An antibody Fv against a LIM zinc-binding domain

The target is a LIM zinc-binding domain-containing protein from Lophotrochozoa: MPPKFGGGEKCGICSKSVYAAERIEAGGTPFHKLCFKCSECKMSLKLNTYAQADGILYCKKHYQEIVVAKNTQTPVL

The starting binder is an antibody Fv: VH: QITLKESGPTLVKPTQTLTLTCTFSGFSLSDPMVFASWIRQPPGKALEWLALIGLRGSQTNNPSLKSRLTVTKDTSKNQVVLTMTNMDPVDTATYYCARIYGAAGFDYWGQGTLVTVSS VL: DIQMTQSPSSLSTSVGDRVTITCRASQGIDTSLAWYQQKPGKAPKLLIYEASHLASGVASRFSGSGSGTDFTFTISSLQPEDVATYFCQQEYTGVRTFGQGTKLEIK

Backbone model:
Amino acid sequence: MPPKFGGGEKCGICSKSVYAAERIEAGGTPFHKLCFKCSECKMSLKLNTYAQADGILYCKKHYQEIVVAKNTQTPVL
Amino acid sequence: QITLKESGPTLVKPTQTLTLTCTFSGFSLSDPMVFASWIRQPPGKALEWLALIGLRGSQTNNPSLKSRLTVTKDTSKNQVVLTMTNMDPVDTATYYCARIYGAAGFDYWGQGTLVTVSS
Amino acid sequence: DIQMTQSPSSLSTSVGDRVTITCRASQGIDTSLAWYQQKPGKAPKLLIYEASHLASGVASRFSGSGSGTDFTFTISSLQPEDVATYFCQQEYTGVRTFGQGTKLEIK
């Protein structure tokens, strides 16, 4: 049973090595479970509650306030 | 050396607005791993978290107080400011600022400042 | 929102004894729990984060364990300088809450 691409992966938050026991993957990027937190409030995230833009992790609230609000300008020009 | 220092009035009358400043030394609020927070403790009582201000300056407030709280950050002065409106005697407490770095909890705290709300 | 209940409220024991304090969350918080020590007139000091990780510079006699709703804080051998009030705190949500505290004394 060969390991599946272990050893070389870097956490998308802290840039340190991530191994299987501590690993969570979201949007094709590995993270430490401890690093899987909102960048604005540090609430713990889960795969069913996180949001991500440009490599930055958010809770749903801060994703709406920071990412969606900026991108929802006046819709008609 | 990492230090946090609260400053502001120690006596406030009911209905007035409290403004407290936290000045940070030994690290920068522009560091993306750094978050600032305000916590208070009524005399002899449990700690109560008030607010956190994050990477892009968005605040998260205790929902029981959210309409009363504003937290702002000035990275050029390395300061965070708490504004709390409509003070009441039940708001008498020691007010702390604290930081979070990385995945840790509140690893550095100010000494705290007692704010008394009284006529 | 998430209530943290500590047990016991106070505790008196002897130097060298093993001390155990528990904290229960009103809902699952995975391992998103910290423990703080507070001495009279002082700010809290972080001891444990993420349920079991020892904070920098903290003595190895302090430890934490648990996940979900039930958490344990342990002092393996009580020292005179450990007289303090201890608080748990959840960081699972963006809204942080603290336990009511456990006052530890030496008899």
């Amino acid at each position: 049973m060969p390991p599946k691409f272990g050893g070389g992966e870097k956490c998308g938050i802290c840039s340190k090595s991530v191994y299987a026991a501590e690993r969570i993957e979201a949007g094709g990027t590995p993270f430490h479970k401890l690093c899987f937190k909102c960048s604005e409030c540090k609430m713990s995230l889960k795969l069913n509650t996180y949001a991500q833009a440009d490599g930055i992790l958010y809770c749903k609230k801060h994703y709406q306030e920071i990412v969606v609000a900026k991108n929802t300008q006046t819709p008609v020009l | 050396q990492i230090t946090l220092k609260e400053s502001g009035p120690t006596l406030v009358k009911p209905t007035q607005t409290l403004t407290l400043t936290c000045t940070f030394s030994g690290f920068s609020l522009s560091d993306p791993m750094v978050f600032a927070s305000w916590i208070r403790q009524p005399p002899g009582k449990a700690l109560e978290w008030l607010a956190l201000i994050g990477l892009r300056g968005s605040q998260t407030n205790n929902p029981s107080l959210k309409s009363r709280l504003t937290v702002t950050k000035d990275t050029s002065k390395n300061q965070v400011v708490l504004t709390m409106t409509n003070m009441d005697p039940v708001d008498t407490a020691t007010y702390y600022c604290a930081r979070i770095y990385g995945a840790a909890g509140f690893d550095y705290w100010g000494q705290g400042t007692l704010v008394t709300v009284s006529s | 929102d998430i209530q943290m209940t500590q047990s016991p409220s106070s505790l008196s024991t002897s130097v060298g004894d093993r001390v155990t304090i528990t904290c229960r969350a009103s809902q699952g918080i995975d391992t998103s729990l910290a423990w703080y020590q507070q001495k009279p007139g002082k700010a809290p000091k972080l001891l444990i984060y993420e349920a079991s990780h020892l904070a920098s510079g903290v003595a190895s006699r302090f430890s934490g364990s648990g996940s979900g709703t039930d958490f344990t804080f342990t002092i393996s051998s009580l020292q005179p300088e450990d007289v303090a009030t201890y608080f748990c705190q959840q960081e699972y949500t963006g809204v942080r809450t603290f336990g009511q505290g456990t006052k530890l004394e030496i008899k």

Numbering is sequential along each chain and follows no antibody scheme. Binder residues are labeled heavy-chain or light-chain, and all others belong to the target.

The site centers on a target loop running from K37 through C38, S39, E40 and C41 to K42, which offers both charged side chains and backbone groups for hydrogen bonding. Around it lie the loop residues G12 to C14, the strand residues I56 and Y58, and the helical residues L34, C35, H62, I66 and K70.

The structures and effects on binding described here are all computational judgments about a modelled interface, and none is measured. Each candidate is made from and compared with the reference, the best design so far, which is initially the starting Fv.

The first candidate has two heavy-chain mutations, R to N at position 56 and T to Y at position 60. The arginine lies against target E40 and I66, near the like charge of K70, and its backbone hydrogen-bonds to E40. The threonine touches C41 and bonds to H62. The pair is computed to be strongly unfavorable. No reliable binding pose emerges, and the two effects cannot be separated.

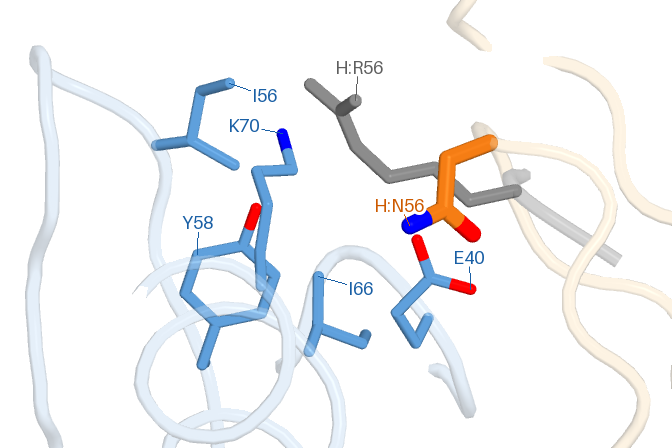
Heavy-chain R to N at position 56, with the old side chain gray, the new one orange, and target E40, I56, Y58, I66 and K70 blue. Only one of the repeated predictions is pictured each time, with dashes for its possible hydrogen bonds; the discussion ignores those that don't recur across predictions.

The next candidate changes heavy-chain G to K at position 54, L to R at position 55 and R to S at position 56. Alongside the arginine's contacts, the glycine grazes E40 and the leucine grazes S39 and E40. This set is also computed to be strongly unfavorable. The Fv has no dependable placement, perhaps because its CDR-H2 loop no longer fits beside E40.

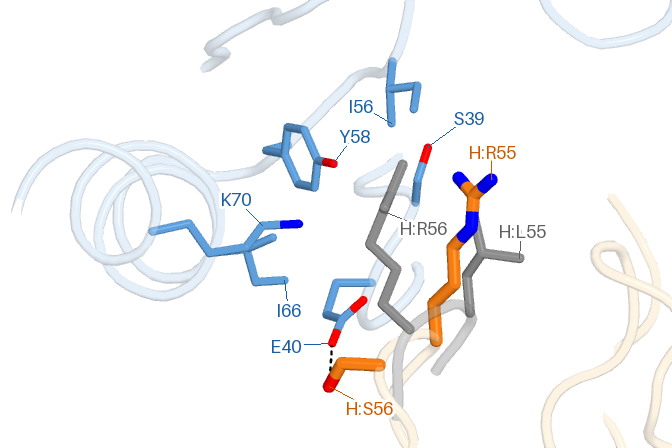
Heavy-chain L to R at position 55 and R to S at position 56, with target S39, E40 and I66.

Heavy-chain R to V at position 56 comes with light-chain E to N at position 91, replacing the same arginine and a glutamate that skims K42, M43 and S44. The result is computed to be highly unfavorable, with an uncertain pose. Loss of the arginine is common to all the candidates so far, which is suggestive, but none isolates it.

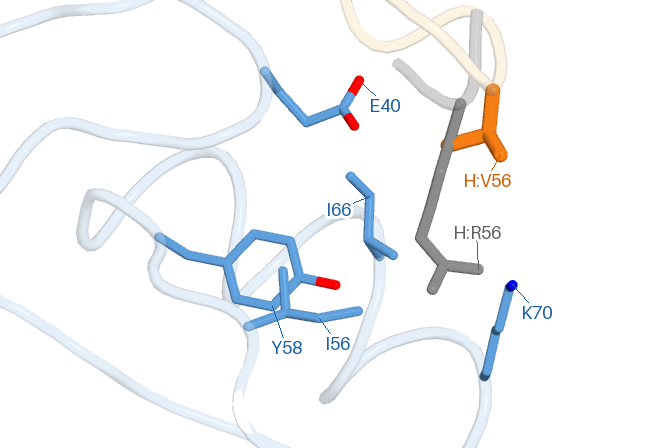
Heavy-chain R to V at position 56, overlaid on the reference pose with target E40, Y58 and I66.

Light-chain E to Y at position 91 alters that lightly touching glutamate alone. It is computed to be unfavorable, and no trustworthy contacts can be read. A negative charge may be useful this close to target K42.

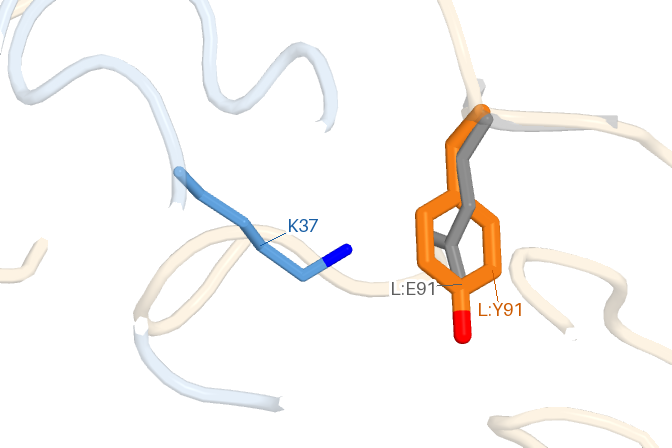
Light-chain E to Y at position 91, overlaid on the reference pose with target K37.

Heavy-chain M to G at position 33 removes a CDR-H1 side chain that has no consistent contact with the target. The mutation is computed to be favorable and enters the reference. The glycine only brushes I13, but heavy-chain L55 now rests on S39 and bonds to it backbone to backbone, while heavy-chain F35 reaches C41. Hydrogen bonds are lost from heavy-chain T60 to H62, heavy-chain G102 to K42, and light-chain Y92 to S44. A smaller, more flexible residue probably lets the neighboring loops settle differently.

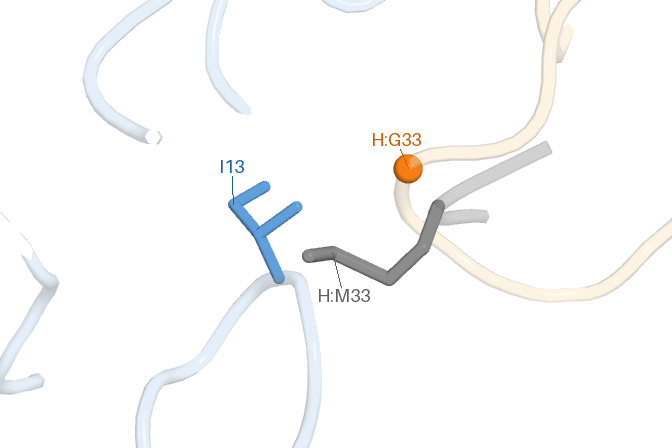
Heavy-chain M to G at position 33 near target I13, with the old binder overlaid on the new pose.

Heavy-chain P to L at position 32 is paired with F to W at position 35 of the same chain. The proline grazes G12 and I13, and the phenylalanine covers S39 through K42. Computed to be favorable, both mutations are carried forward. The leucine remains as peripheral as the proline, whereas the tryptophan lies against K37, S39, E40 and K42 and hydrogen-bonds to the backbone of C38, S39 and E40. An indole offers a broader face and an NH donor that phenylalanine lacks, a plausible advantage here, although neither mutation is tested alone.

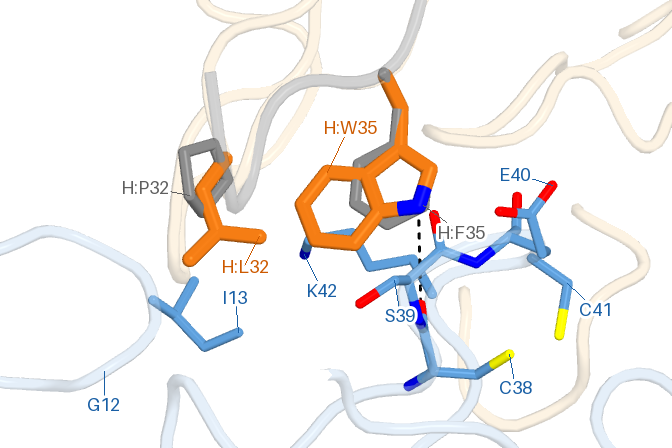
Heavy-chain P to L at position 32 and F to W at position 35, with target G12, I13 and C38 through K42.

Another candidate combines heavy-chain S to Y at position 58 with light-chain Y to R at position 92. The serine bonds to E40 through both backbone and side chain, and the light-chain tyrosine skims M43 and S44. The combination is computed to be about neutral, so the reference stands. The new tyrosine reaches H62 and E65 but lacks the side-chain bond to E40, and the arginine finds no steady partner. Heavy-chain G54 also loses its bond to E40, so added packing may simply offset lost hydrogen bonding.

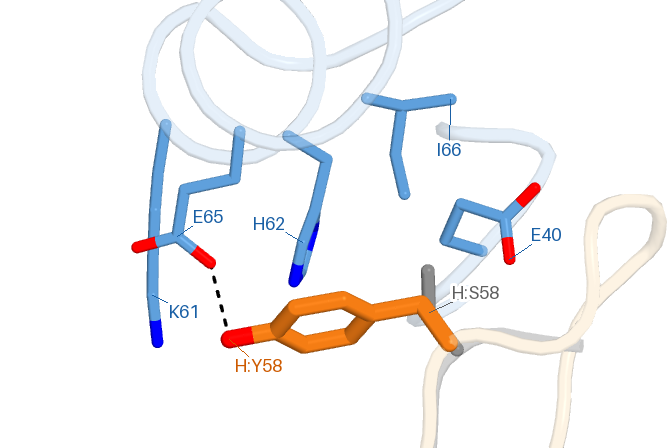
Heavy-chain S to Y at position 58, with target E40, H62 and E65.

Heavy-chain G to Y at position 54 accompanies light-chain G to Y at position 94. The first glycine shares a backbone hydrogen bond with E40, and the second lightly touches C41 and M43. Together the mutations are computed to be strongly unfavorable, leaving no credible pose. Either ring could crowd the interface.

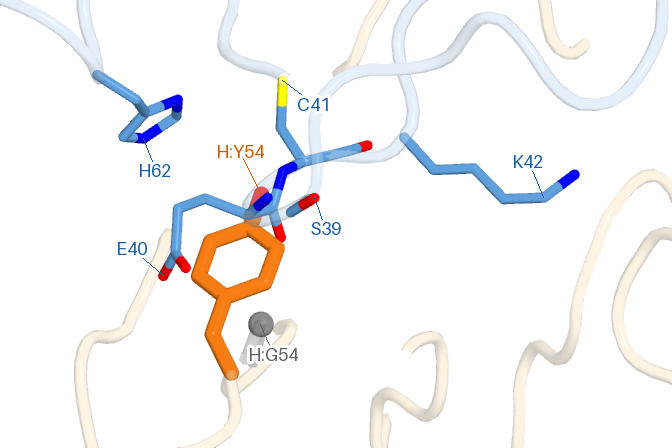
Heavy-chain G to Y at position 54, overlaid on the reference pose with target S39 through K42 and H62.

Heavy-chain A to W at position 104 enlarges a CDR-H3 residue whose backbone bonds to K42. The effect is computed to be negligible, and the mutation is not kept. The bond persists and heavy-chain A103 gains contact with C35, but the indole itself apparently finds nothing to rest on.

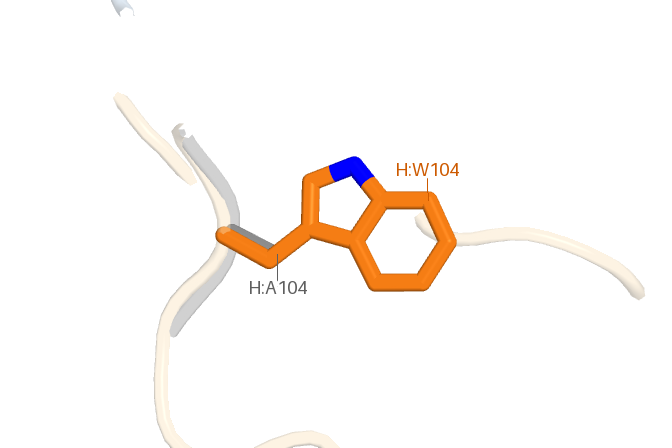
Heavy-chain A to W at position 104, with no target residue near enough to draw.

Heavy-chain G to A at position 54 adds just a methyl group to the glycine that bonds to the E40 backbone. This is computed to be strongly unfavorable, and the pose becomes uncertain. The position probably needs either the small size of glycine or a backbone conformation that other residues adopt poorly. Both readings fit the earlier candidates with lysine and tyrosine here.

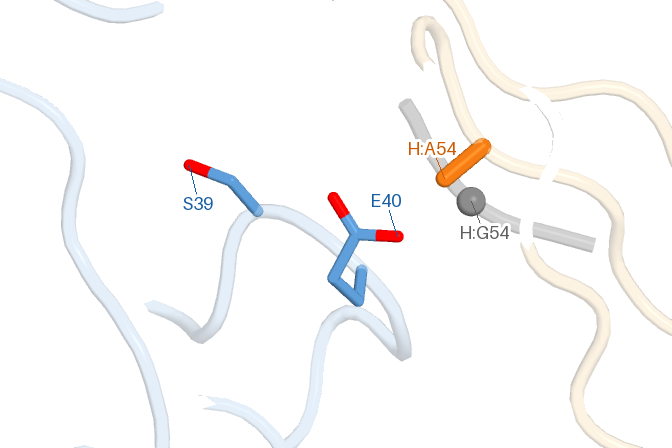
Heavy-chain G to A at position 54, with target S39 and E40.

Light-chain D to Y at position 30 replaces an aspartate that forms a salt bridge with K46. The exchange is computed to be roughly neutral and is set aside. The tyrosine hardly meets K46, which suggests that this outlying ion pair is worth little, as is common where water competes for the charges.

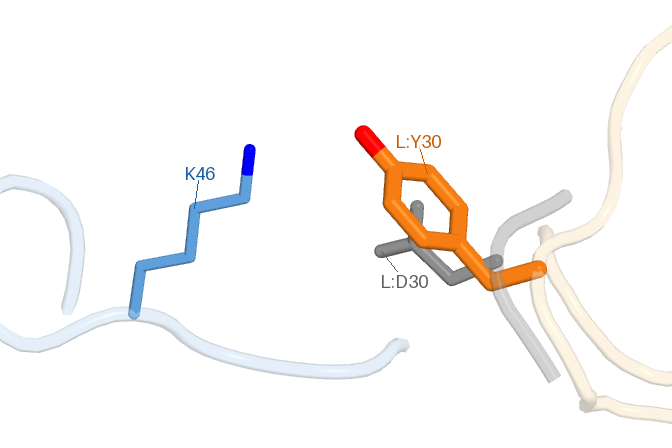
Light-chain D to Y at position 30, with target K46.

Heavy-chain A to P at position 103 alters a residue resting on L34. This too is computed to be neutral, leaving the reference unchanged. Proline touches both L34 and C35, so a compact nonpolar ring seems to fit without a clear benefit.

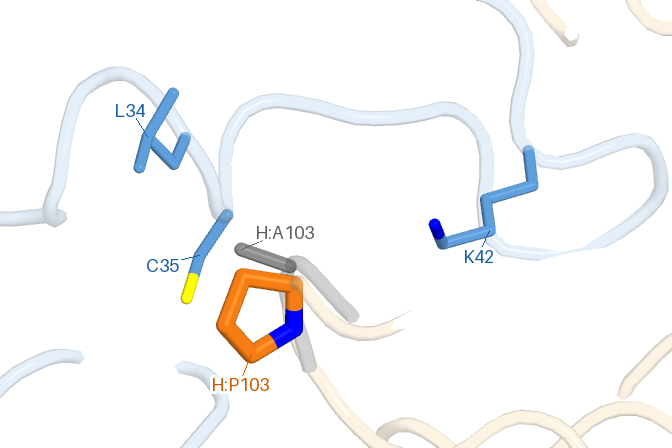
Heavy-chain A to P at position 103, with target L34, C35 and K42.

Heavy-chain L to K at position 55 is combined with light-chain T to F at position 93. The leucine lies against S39 and I56, with its backbone bonded to S39 and E40, while the threonine grazes M43. The candidate is computed to be highly unfavorable. The phenylalanine still only grazes M43, and the lysine retains just a slight touch on E40. Heavy-chain G54 and G57 lose their bonds to E40, and gains elsewhere, including a salt bridge from light-chain E91 to K37, do not compensate. A charge beside nonpolar I56 may dislodge CDR-H2, though the light-chain mutation could contribute.

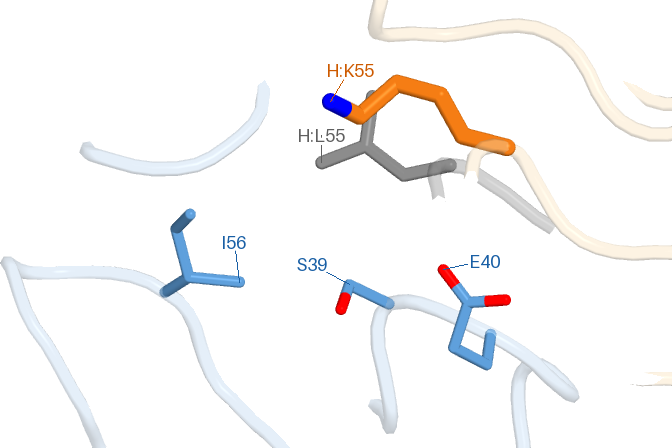
Heavy-chain L to K at position 55, with target S39, E40 and I56.

Heavy-chain W to K at position 35 comes with light-chain H to Y at position 53. The tryptophan covers the central target loop and bonds to its backbone, and the histidine contacts L34. The outcome is computed to be strongly unfavorable, with no reliable pose. One possible cause is the exchange of a broad ring for a positive charge near K37 and K42.

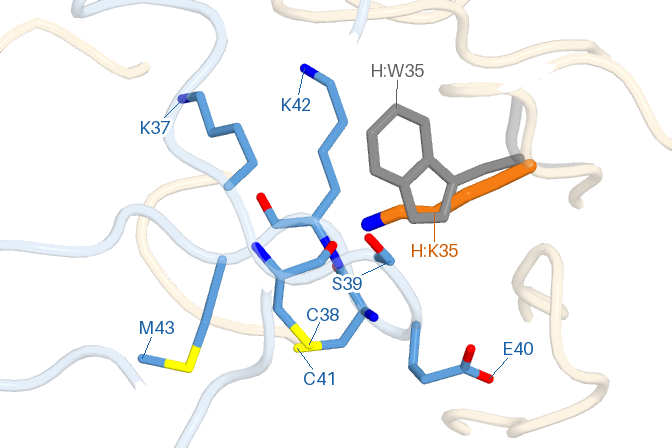
Heavy-chain W to K at position 35, overlaid on the reference pose with target K37 through M43.

The next candidate makes heavy-chain G to V at position 33, heavy-chain R to F at position 56 and light-chain E to Q at position 50. The glycine brushes I13, the arginine contacts E40 and I66, and the glutamate touches L34 and forms a salt bridge with K37. The trio is computed to be strongly unfavorable. Phenylalanine keeps the arginine's contacts and adds Y58, but valine has no steady contact and glutamine loses the salt bridge. Heavy-chain G54 and L55 lose their backbone pairing with E40 and S39. Restoring a side chain at heavy-chain position 33 may undo the earlier settling, but any of the mutations could be responsible.

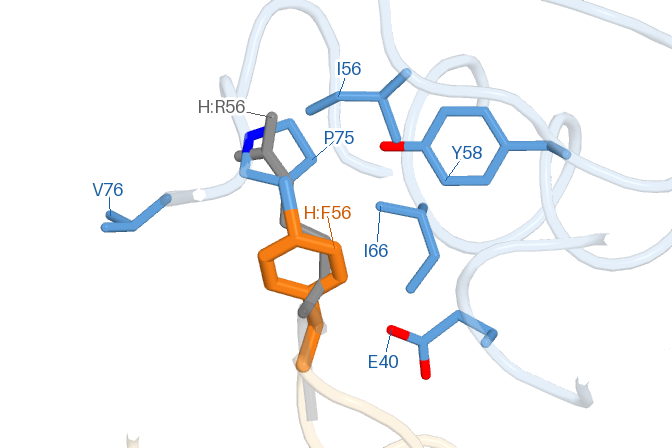
Heavy-chain R to F at position 56, with target E40, Y58 and I66.

Heavy-chain W to R at position 35 and heavy-chain G to K at position 54 replace two residues that bond to the central loop's backbone. They are computed to be highly unfavorable, and the binding geometry is unresolved. Given the result with alanine, losing the glycine could suffice, so the arginine's share is unknown.

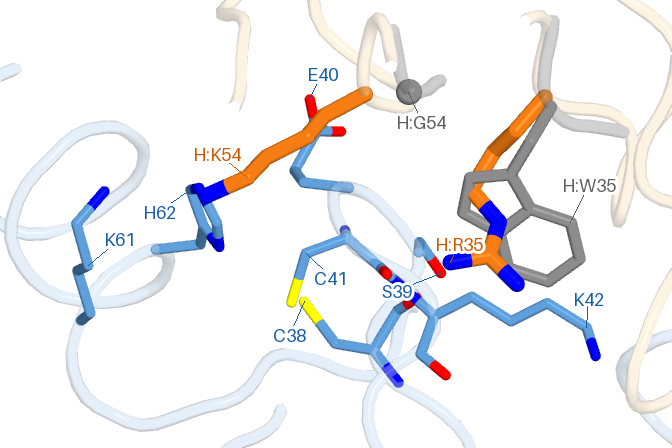
Heavy-chain W to R at position 35 and G to K at position 54, overlaid on the reference pose with target C38 through K42.

Heavy-chain G to I at position 102 joins light-chain E to D at position 91 and light-chain T to D at position 93. The glycine skims I13, C35 and K42, the glutamate forms a salt bridge with K42 in this reference, and the threonine grazes M43. The set is computed to be favorable and becomes the reference. Isoleucine lies against C14 and C35, light-chain D91 keeps the salt bridge, and light-chain D93 has no consistent contact. Heavy-chain Y101 gives up C14, and heavy-chain A104 loses its bond to K42. Nonpolar packing over the cysteines may outweigh these losses, but the credit belongs to the set.

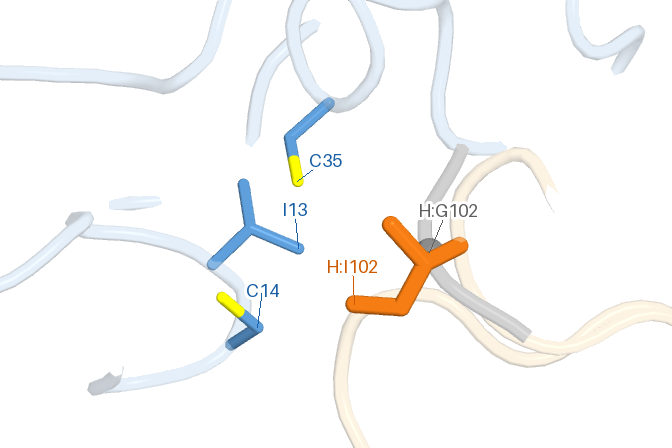
Heavy-chain G to I at position 102, with target I13, C14 and C35.

This candidate is the best overall, and its binding is computed to be far more favorable than that of the starting Fv. It carries heavy-chain L32, G33, W35 and I102 with light-chain D91 and D93.

Its sequence is: VH: QITLKESGPTLVKPTQTLTLTCTFSGFSLSDLGVWASWIRQPPGKALEWLALIGLRGSQTNNPSLKSRLTVTKDTSKNQVVLTMTNMDPVDTATYYCARIYIAAGFDYWGQGTLVTVSS VL: DIQMTQSPSSLSTSVGDRVTITCRASQGIDTSLAWYQQKPGKAPKLLIYEASHLASGVASRFSGSGSGTDFTFTISSLQPEDVATYFCQQDYDGVRTFGQGTKLEIK

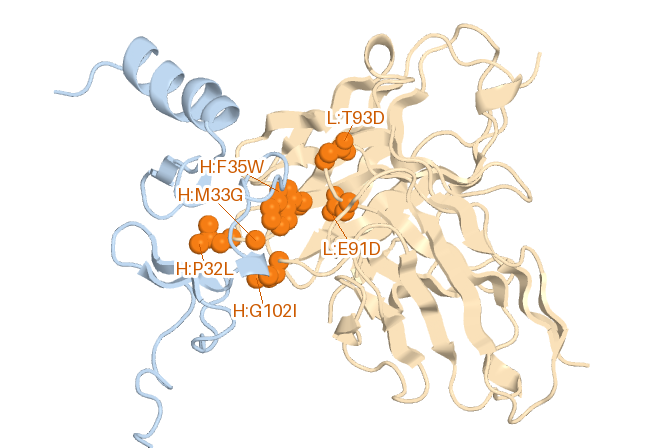
The final complex, with the target pale blue, the binder pale orange and side chains that differ from the start as orange spheres.

The predictions favor a binder that grips the K37 to K42 loop largely through hydrogen bonds involving backbone groups. Heavy-chain W35 supplies an aromatic face and a donor, heavy-chain residues 55 to 58 gather around E40, and light-chain R96 bonds to the C41 backbone. On the heavy chain, the preferred pattern is glycine at positions 33 and 54, a nonpolar leucine at 55 against target I56 and, less certainly, arginine at 56 against target Y58 and I66. An acidic light-chain residue 91 suits K42, while nonpolar heavy-chain residues 102 and 103 cover C14, C35 and L34.

The predictions argue most directly against adding a side chain at heavy-chain position 54 or placing tyrosine at light-chain position 91. Positive charges at heavy-chain positions 35 and 55 also look costly, though only combined mutations test them. Extra aromatic bulk at the rim, at heavy-chain position 104 or light-chain position 30, brings no predicted gain.